# Substitutions in a minibinder against a bacterial FadR family transcriptional regulator

Target sequence: MLETLRKSPEEPSTRVKSDSDSQAIYQSLRGSIVEGRLRSGTRLPTERALASRFGAARNTVRKTMNLLVSEGLIIRHVGRGTFVARDVAKAAETAVEIPEFSLGELLEARLMFEPMLAELVAERASDADLAGLSAYLEALRNATTWTEFKEAKYAMHLAIVRASRNSFLISMFEAIIASRRKSGWGRPGSHALPISAVREVAARDNAAIVEALRSRDAVAAREAIRSYLLRTLMSVSDS

Starting binder sequence: SDDDGAFSREELRVIVEQMVLYLALLFSNDRESKREIIRYIREQLREARRKGNRAFVAWLEKNLRIVEDQKVR

The predicted pose of the binder on its target:
Amino acid sequence: MLETLRKSPEEPSTRVKSDSDSQAIYQSLRGSIVEGRLRSGTRLPTERALASRFGAARNTVRKTMNLLVSEGLIIRHVGRGTFVARDVAKAAETAVEIPEFSLGELLEARLMFEPMLAELVAERASDADLAGLSAYLEALRNATTWTEFKEAKYAMHLAIVRASRNSFLISMFEAIIASRRKSGWGRPGSHALPISAVREVAARDNAAIVEALRSRDAVAAREAIRSYLLRTLMSVSDS
Amino acid sequence: SDDDGAFSREELRVIVEQMVLYLALLFSNDRESKREIIRYIREQLREARRKGNRAFVAWLEKNLRIVEDQKVR
């Protein structure tokens, strides 16, 4: 399943070419709504008028409008027309502009880069940085809810990234973690295993990482980080 | 700012490409690698400004400043 998601077409020549006009219209309308050029409650032109404006087939515009309705950015009122939604900011947070990357694709990218953090941390972390990792590991072990567990897990990961003392990498991972936090760490309550089982495995994996980093053993740390990520990739509970 | 932390697939590809180019800069530590990542971020800034993605623009501007301030040998 995860391997199939890796083949999701981000730049397939055929799919991109066949969908490029529809994608451009979608992005133009969505941008106008999200950026406020079309205010909340504004009545939209008809599908015919939009087709004329974009120089597109009416069916293409209809597909775009249906997508915007499904995302909650516009609302159809029977007999009264189509309107920009009242809470565009909230709808835009839940809406998908284009297919999101898969969890598998994210984890594969992390496998390329996160083990290399071991080298930077071994070289640049202060002793205080490394000693401080124990508190994050303890917070992970003591988490009792899925929210607490995921917060502790990502707080520990961010602490490791910050110990690298590299502002650019810190900026990259802060953005990824903030995105995950705002999405509520995926859907709550859709976990295949009990929290105690998931927490035990994660605590073991992260303890191996912390131990290797505190010894400044970059090879052991790289292998521990890679092993953790590979185990996470094989799990359906970490969405 | 953490105004909107959710990025599209295209924006996440930009994140990954910045990481690739930055790792190249980090290991080579030379002016050519620094110019390469700066050029890339400026290209992405132009595109993000055209699309009006304010959060992404702000984040790319922050990253550009970090790289511009980094000394190389």
């Amino acid at each position: 399943m995860l391997e199939t998601l890796r083949k999701s077409p981000e730049e397939p020549s055929t799919r991109v070419k066949s969908d490029s006009d529809s994608q451009a219209i979608y992005q133009s309308l969505r941008g106008s709504i999200v950026e406020g050029r079309l205010r909340s409650g504004t009545r939209l032109p008809t599908e015919r008028a939009l087709a004329s404006r974009f120089g597109a087939a009416r069916n293409t515009v209809r597909k775009t409008m249906n997508l915007l309705v499904s995302e909650g950015l516009i609302i159809r009122h029977v007999g009264r027309g189509t309107f920009v939604a009242r809470d565009v900011a909230k709808a835009a947070e839940t809406a998908v502009e284009i297919p999101e990357f898969s969890l598998g694709e994210l984890l594969e990218a992390r496998l390329m880069f996160e083990p290399m953090l071991a080298e930077l941390v071994a070289e640049r972390a202060s002793d205080a940085d490394l000693a401080g990792l124990s508190a994050y590991l303890e917070a992970l072990r003591n988490a009792t809810t899925w929210t607490e567990f995921k917060e502790a897990k990502y707080a520990m990961h961010l602490a490791i990234v910050r110990a690298s003392r590299n502002s650019f990498l810190i900026s990259m991972f802060e953005a990824i973690i903030a995105s995950r936090r705002k999405s509520g760490w995926g859907r709550p309550g859709s976990h295949a295993l009990p929290i105690s089982a998931v927490r035990e495995v994660a605590a073991r994996d992260n303890a191996a990482i912390v131990e290797a980093l505190r010894s400044r053993d970059a090879v052991a740390a790289r292998e521990a980080i890679r092993s953790y990520l590979l185990r996470t990739l094989m799990s359906v509970s970490d969405s | 700012s953490d105004d909107d932390g959710a990025f599209s697939r295209e924006e996440l590809r930009v994140i990954v490409e910045q990481m690739v180019l930055y790792l190249a800069l980090l290991f080579s530590n030379d002016r050519e690698s620094k110019r390469e990542i700066i050029r890339y971020i400026r290209e992405q800034l132009r595109e993000a400004r055209r699309k009006g993605n304010r959060a992404f623009v702000a984040w790319l501007e922050k990253n550009l400043r970090i790289v511009e301030d980094q000394k190389v040998r």

The site on the regulator is mostly helical. It has a hydrophobic face that includes Phe113, Phe168, Leu169, Met172 and Ile176, with polar Asn166 and Ser171 alongside. The 73-residue binder meets it mainly through helices 1 and 3.

All structures and binding outcomes here are computed, not measured. Each variant is built on and compared with the parent sequence, the best design up to that point.

## 1. Met19Lys

Met19Lys is predicted to bind worse than the parent sequence. Met19, in binder helix 1, packs against target Phe113, Met172 and Phe173, while the lysine variant cannot be placed with confidence. Burying a charge among these nonpolar side chains is probably costly.

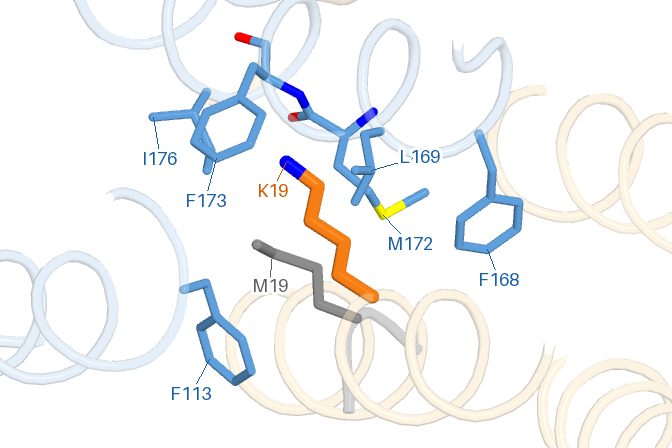
Met19Lys laid onto the parent pose, with the old side chain gray, the new one orange and target residues, including Phe113, Met172 and Phe173, blue. Only one of the repeated predictions is pictured each time, with dashes for its possible hydrogen bonds; the text goes by what most predictions agree on, which may be fewer bonds.

## 2. Ile41Val

Against the parent sequence, Ile41Val is predicted to make a poorer binder. Ile41 in helix 2 only grazes target Phe168, and the valine variant has no reliable pose. So light a contact explains little, though the missing methyl group may loosen the binder's own packing.

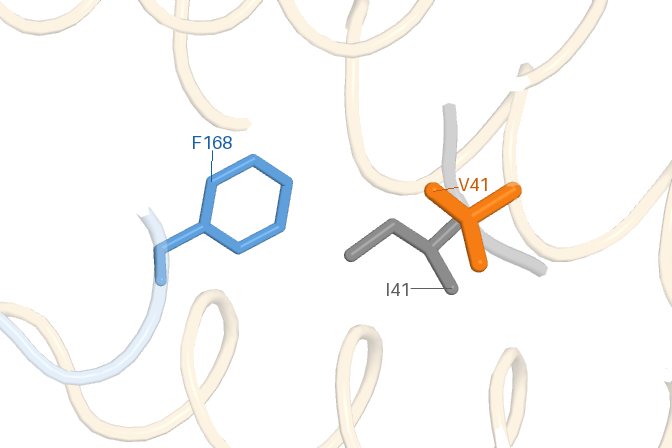
Ile41Val beside target Phe168.

## 3. Gly52Ile

With Gly52Ile, the binder ends up binding worse in the model. Gly52 lies in a loop with no steady target contact, and the variant's placement is uncertain. Contacts do not explain the result, but the loop may need a backbone shape that glycine allows and branched isoleucine resists.

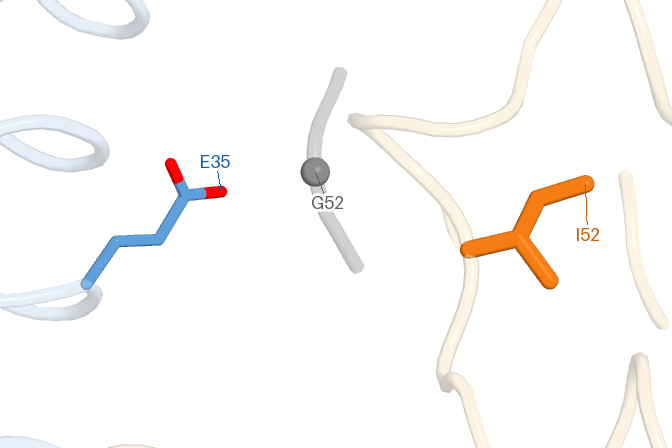
Gly52Ile laid onto the parent pose, with target Glu35.

## 4. Gln18Trp/Met19Tyr

Introduced together, Gln18Trp/Met19Tyr impairs predicted binding. In the parent, Gln18 rests on target Phe168 and Met172, and Met19 on Phe113, Met172 and Phe173. No dependable pose emerges for the variant. Adjacent aromatic rings may crowd this patch, although neither substitution can be blamed individually.

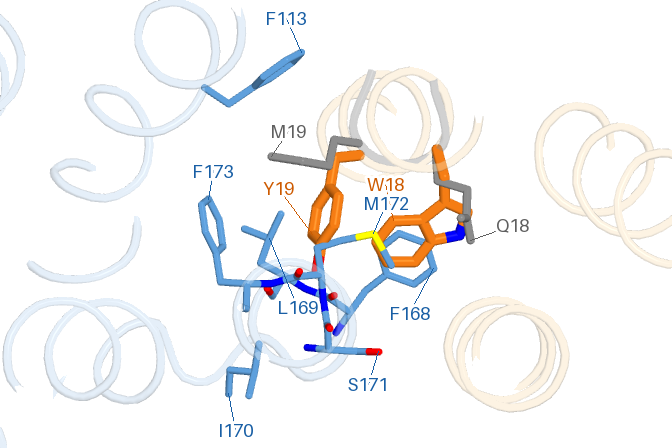
Gln18Trp/Met19Tyr laid onto the parent pose, with target residues including Phe113, Phe168, Met172 and Phe173.

## 5. Asn63Gln

The Asn63Gln change decreases the binder's predicted affinity. Asn63 in helix 3 packs on target Phe168 and hydrogen-bonds to Ser171, whereas the variant has no well-defined binding position. Glutamine keeps the amide but adds a methylene, which suggests that reach matters here.

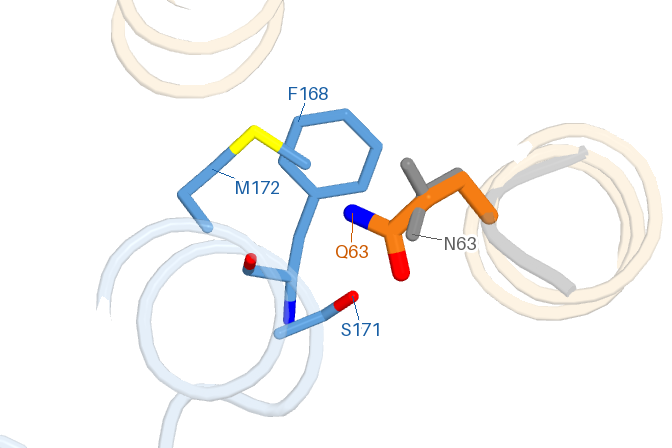
Asn63Gln laid onto the parent pose, with target Phe168, Ser171 and Met172.

## 6. Tyr22Pro/Asn63Gln

For Tyr22Pro/Asn63Gln, the computed verdict is unfavorable, and the variant's pose is unresolved. Tyr22 hydrogen-bonds to target Asn166 and packs against Asn166, Phe168 and Leu169. Proline lacks its aromatic ring and hydroxyl and is likely to disturb helix 1. Asn63Gln already fares worse alone, so the proline's share is unknown.

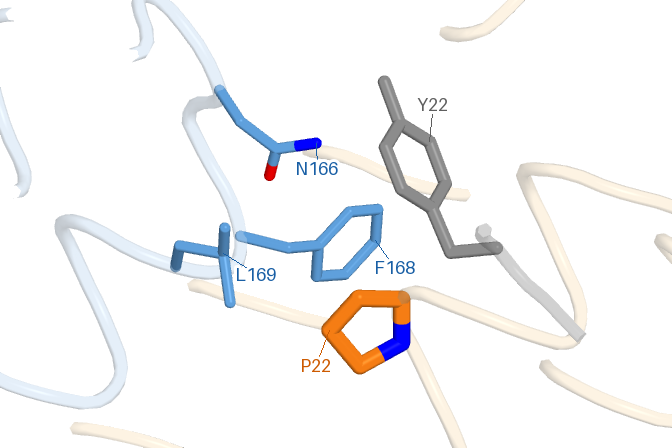
Tyr22Pro with target Asn166, Phe168 and Leu169.

## 7. Met19Leu

Met19Leu is predicted to bind better than the parent sequence. Leucine keeps the packing on target Phe113 and Met172 but not Phe173. The pose shifts, and binder Ala6 comes to rest against target Lys182. Unlike lysine, leucine preserves the patch's nonpolar character, and its compact shape may let the helix settle more favorably. This variant becomes the parent.

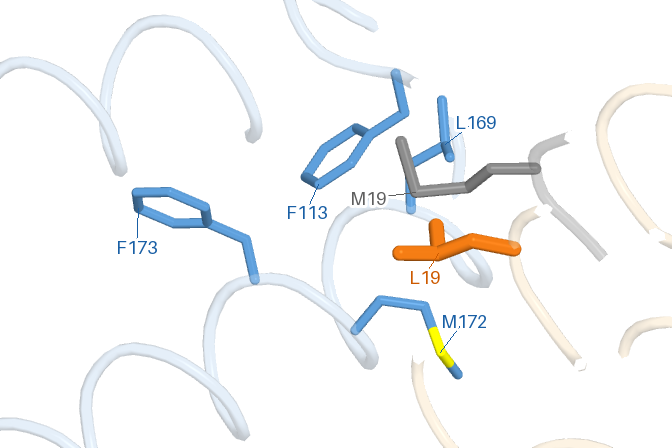
Met19Leu with target Phe113, Leu169, Met172 and Phe173.

## 8. Gln18Ile/Val67Ile

Against the new parent, Gln18Ile/Val67Ile is predicted to make a far poorer binder. Gln18 and Val67 both pack on target Phe168, from helices 1 and 3, and Gln18 also meets Met172. The variant cannot be confidently docked. Branching at 18 or extra bulk at 67 could spoil the fit around the target's ring, but the effects are not separable.

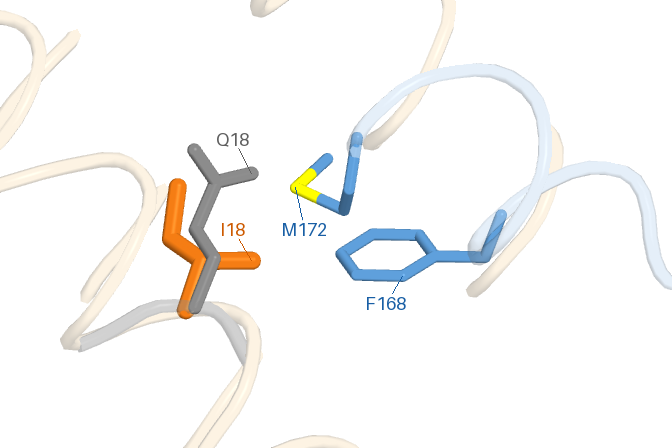
Gln18Ile laid onto the parent pose, with target Phe168 and Met172.

## 9. Arg9Glu/Asn63Tyr

With Arg9Glu/Asn63Tyr, the binder ends up with much worse modelled binding and no trustworthy pose. Arg9, early in helix 1, brushes target Ile98 through Phe101, so glutamate would bring a negative charge near target Glu100. At 63, a large ring replaces the small amide that bonds to target Ser171. Either change could be responsible.

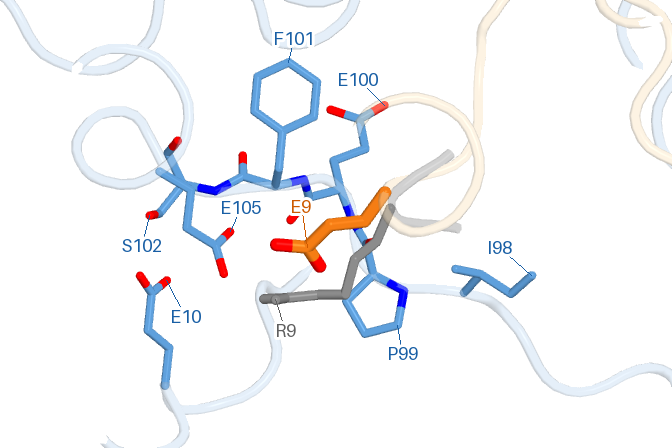
Arg9Glu laid onto the parent pose, with target residues including Ile98, Pro99, Glu100 and Phe101.

## 10. Asp2Leu/Ser8Gly

Introduced together, Asp2Leu/Ser8Gly greatly improves predicted binding. Both positions lie in the binder's N-terminal loop, and neither contacts the target steadily before or after, so contacts do not account for the gain. Removing a charge or freeing the backbone ahead of helix 1 may help the loop settle. Both substitutions are carried forward, with neither singled out.

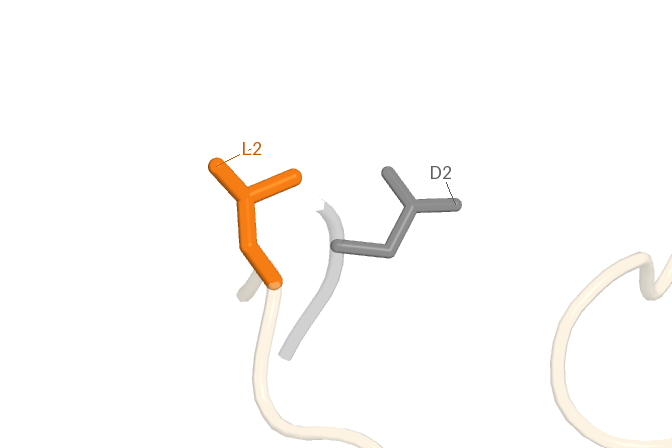
Asp2Leu with the old binder laid onto the new pose and no target residue close enough to be drawn.

## 11. Ile15Ser/Ile66Ser

The Ile15Ser/Ile66Ser change sharply decreases predicted affinity. In the parent, Ile15 in helix 1 packs on target Ala175, and Ile66 in helix 3 on Ser167 and Phe168. The variant's position on the target is unclear. Small, polar serines probably leave these surfaces poorly covered, though the loss cannot be divided between them.

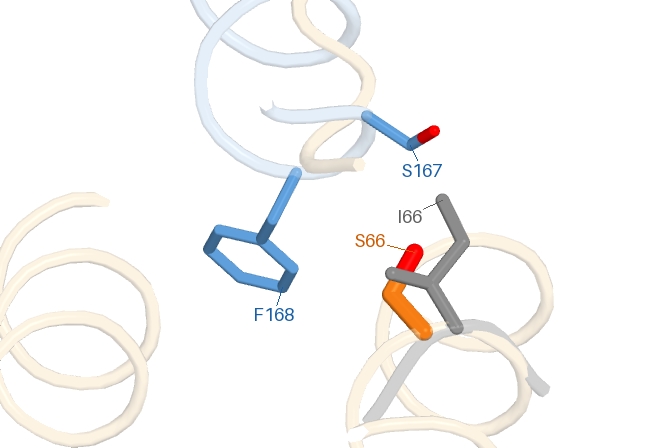
Ile66Ser laid onto the parent pose, with target Ser167 and Phe168.

## 12. Gln18Met

For Gln18Met, the computed verdict is favorable. Methionine packs on target Phe168 and Met172, as glutamine does. It is similarly long and unbranched but nonpolar, which probably suits these partners better, and its flexibility may spare it the fitting problems possible with tryptophan or isoleucine.

Elsewhere, binder Asp4 gains packing on target Ala178, the Gly5 backbone hydrogen-bonds to target Lys182, and Arg9 bonds to the backbone of target Phe101. Leu19 loses its contact with target Met172. This variant becomes the parent.

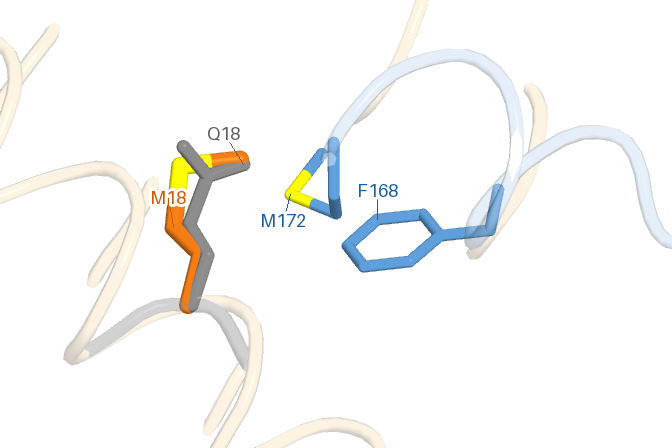
Gln18Met with target Phe168 and Met172, the old binder laid onto the new pose.

## 13. Leu12Val/Lys62Gln

Leu12Val/Lys62Gln is predicted to bind far worse than the parent sequence. Leu12 in helix 1 packs against target Phe101, Leu106 and Ser179, whereas the shorter valine only skims Ser179. In helix 3, Gln62 lacks the faint contact of Lys62 with target Ser171.

The pose shifts: Leu19 picks up target Met172 and Phe173, but Leu2 leaves target Glu174 and Asp4 leaves Ala178 and Arg181. Lost packing at 12 is a plausible cause, although no variant isolates it.

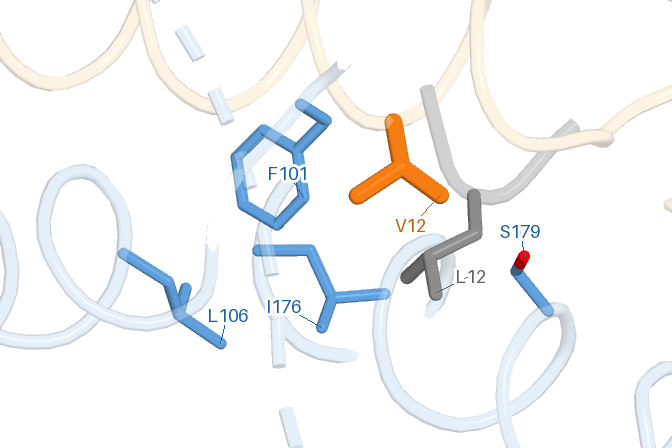
Leu12Val with target Phe101, Leu106, Ile176 and Ser179.

## 14. Glu17Asp/Ala24Val

Against the parent sequence, Glu17Asp/Ala24Val leaves predicted binding about the same. Neither helix 1 position has a steady target contact in the parent. Asp17 still has none, and Val24 just reaches target Leu5. The pose shifts and Leu19 regains target Met172. These modest changes seem too peripheral to matter much, and the parent is retained.

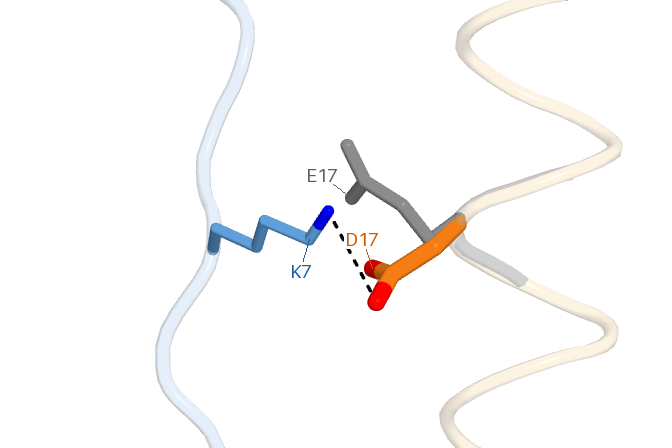
Glu17Asp with target Lys7, the old binder laid onto the new pose.

## 15. Phe27Tyr

With Phe27Tyr, the binder ends up binding worse in the model. Phe27 in helix 1 packs on target Met116 in the starting design, but neither ring has a steady target contact in this comparison. Binder Leu23 loses target Met112 while Leu19 gains Met172. The added hydroxyl may act indirectly, but the contacts give no clear reason. The parent is retained.

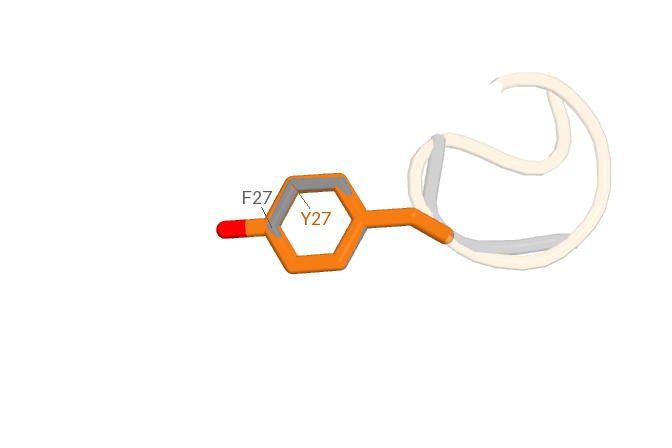
Phe27Tyr with the old binder laid onto the new pose and no target residue close enough to be drawn.

## The resulting design

The best design overall carries Asp2Leu/Ser8Gly/Gln18Met/Met19Leu. It is predicted to bind far better than the starting binder, through a confidently modelled interface.

Final binder sequence: SLDDGAFGREELRVIVEMLVLYLALLFSNDRESKREIIRYIREQLREARRKGNRAFVAWLEKNLRIVEDQKVR

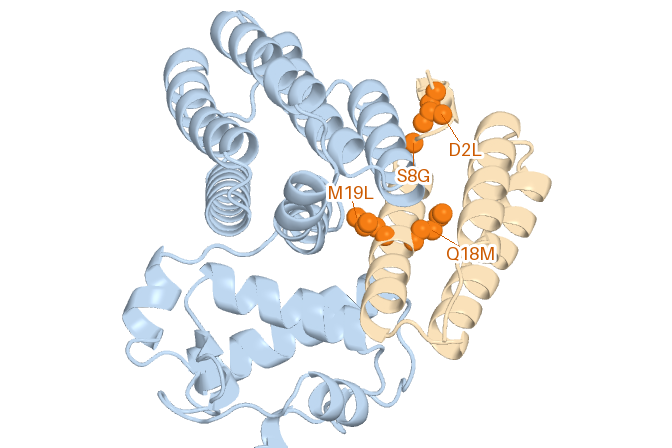
The final complex, with the target pale blue, the binder pale orange and side chains that differ from the start as orange spheres.

## What this target wants from a binder

The predictions favor a nonpolar face on helix 1: Leu12 against target Phe101 and Leu106, Ile15 against Met172, Ala175 and Ile176, flexible Met18 against Phe168 and Met172, and Leu19 and Leu23 against Phe113. Target Phe168 is further enclosed by binder Tyr22, Ile37, Asn63, Ile66 and Val67. Beside this core, the modelled hydrogen bonds run from Tyr22 to target Asn166 and from Trp59 and Asn63 to Ser171, with short asparagine preferred to glutamine at 63.

At the N-terminus, the predictions favor Leu2 and Gly8 as a pair. In the final model, Leu2 packs on target Glu174, Ala175 and Ala178, Phe7 lies on Ala175, Ala178 and Ser179, and Arg9 bonds to the Phe101 backbone.

The predictions argue against lysine at 19, valine at 41, isoleucine at 52 and tyrosine at 27, even though the last three positions have little or no target contact. On the weaker evidence of paired substitutions, they also disfavor smaller side chains at 12, 15 and 66, aromatic rings at 18, 19 and 63, isoleucine at 18 and 67, glutamate at 9 and proline at 22.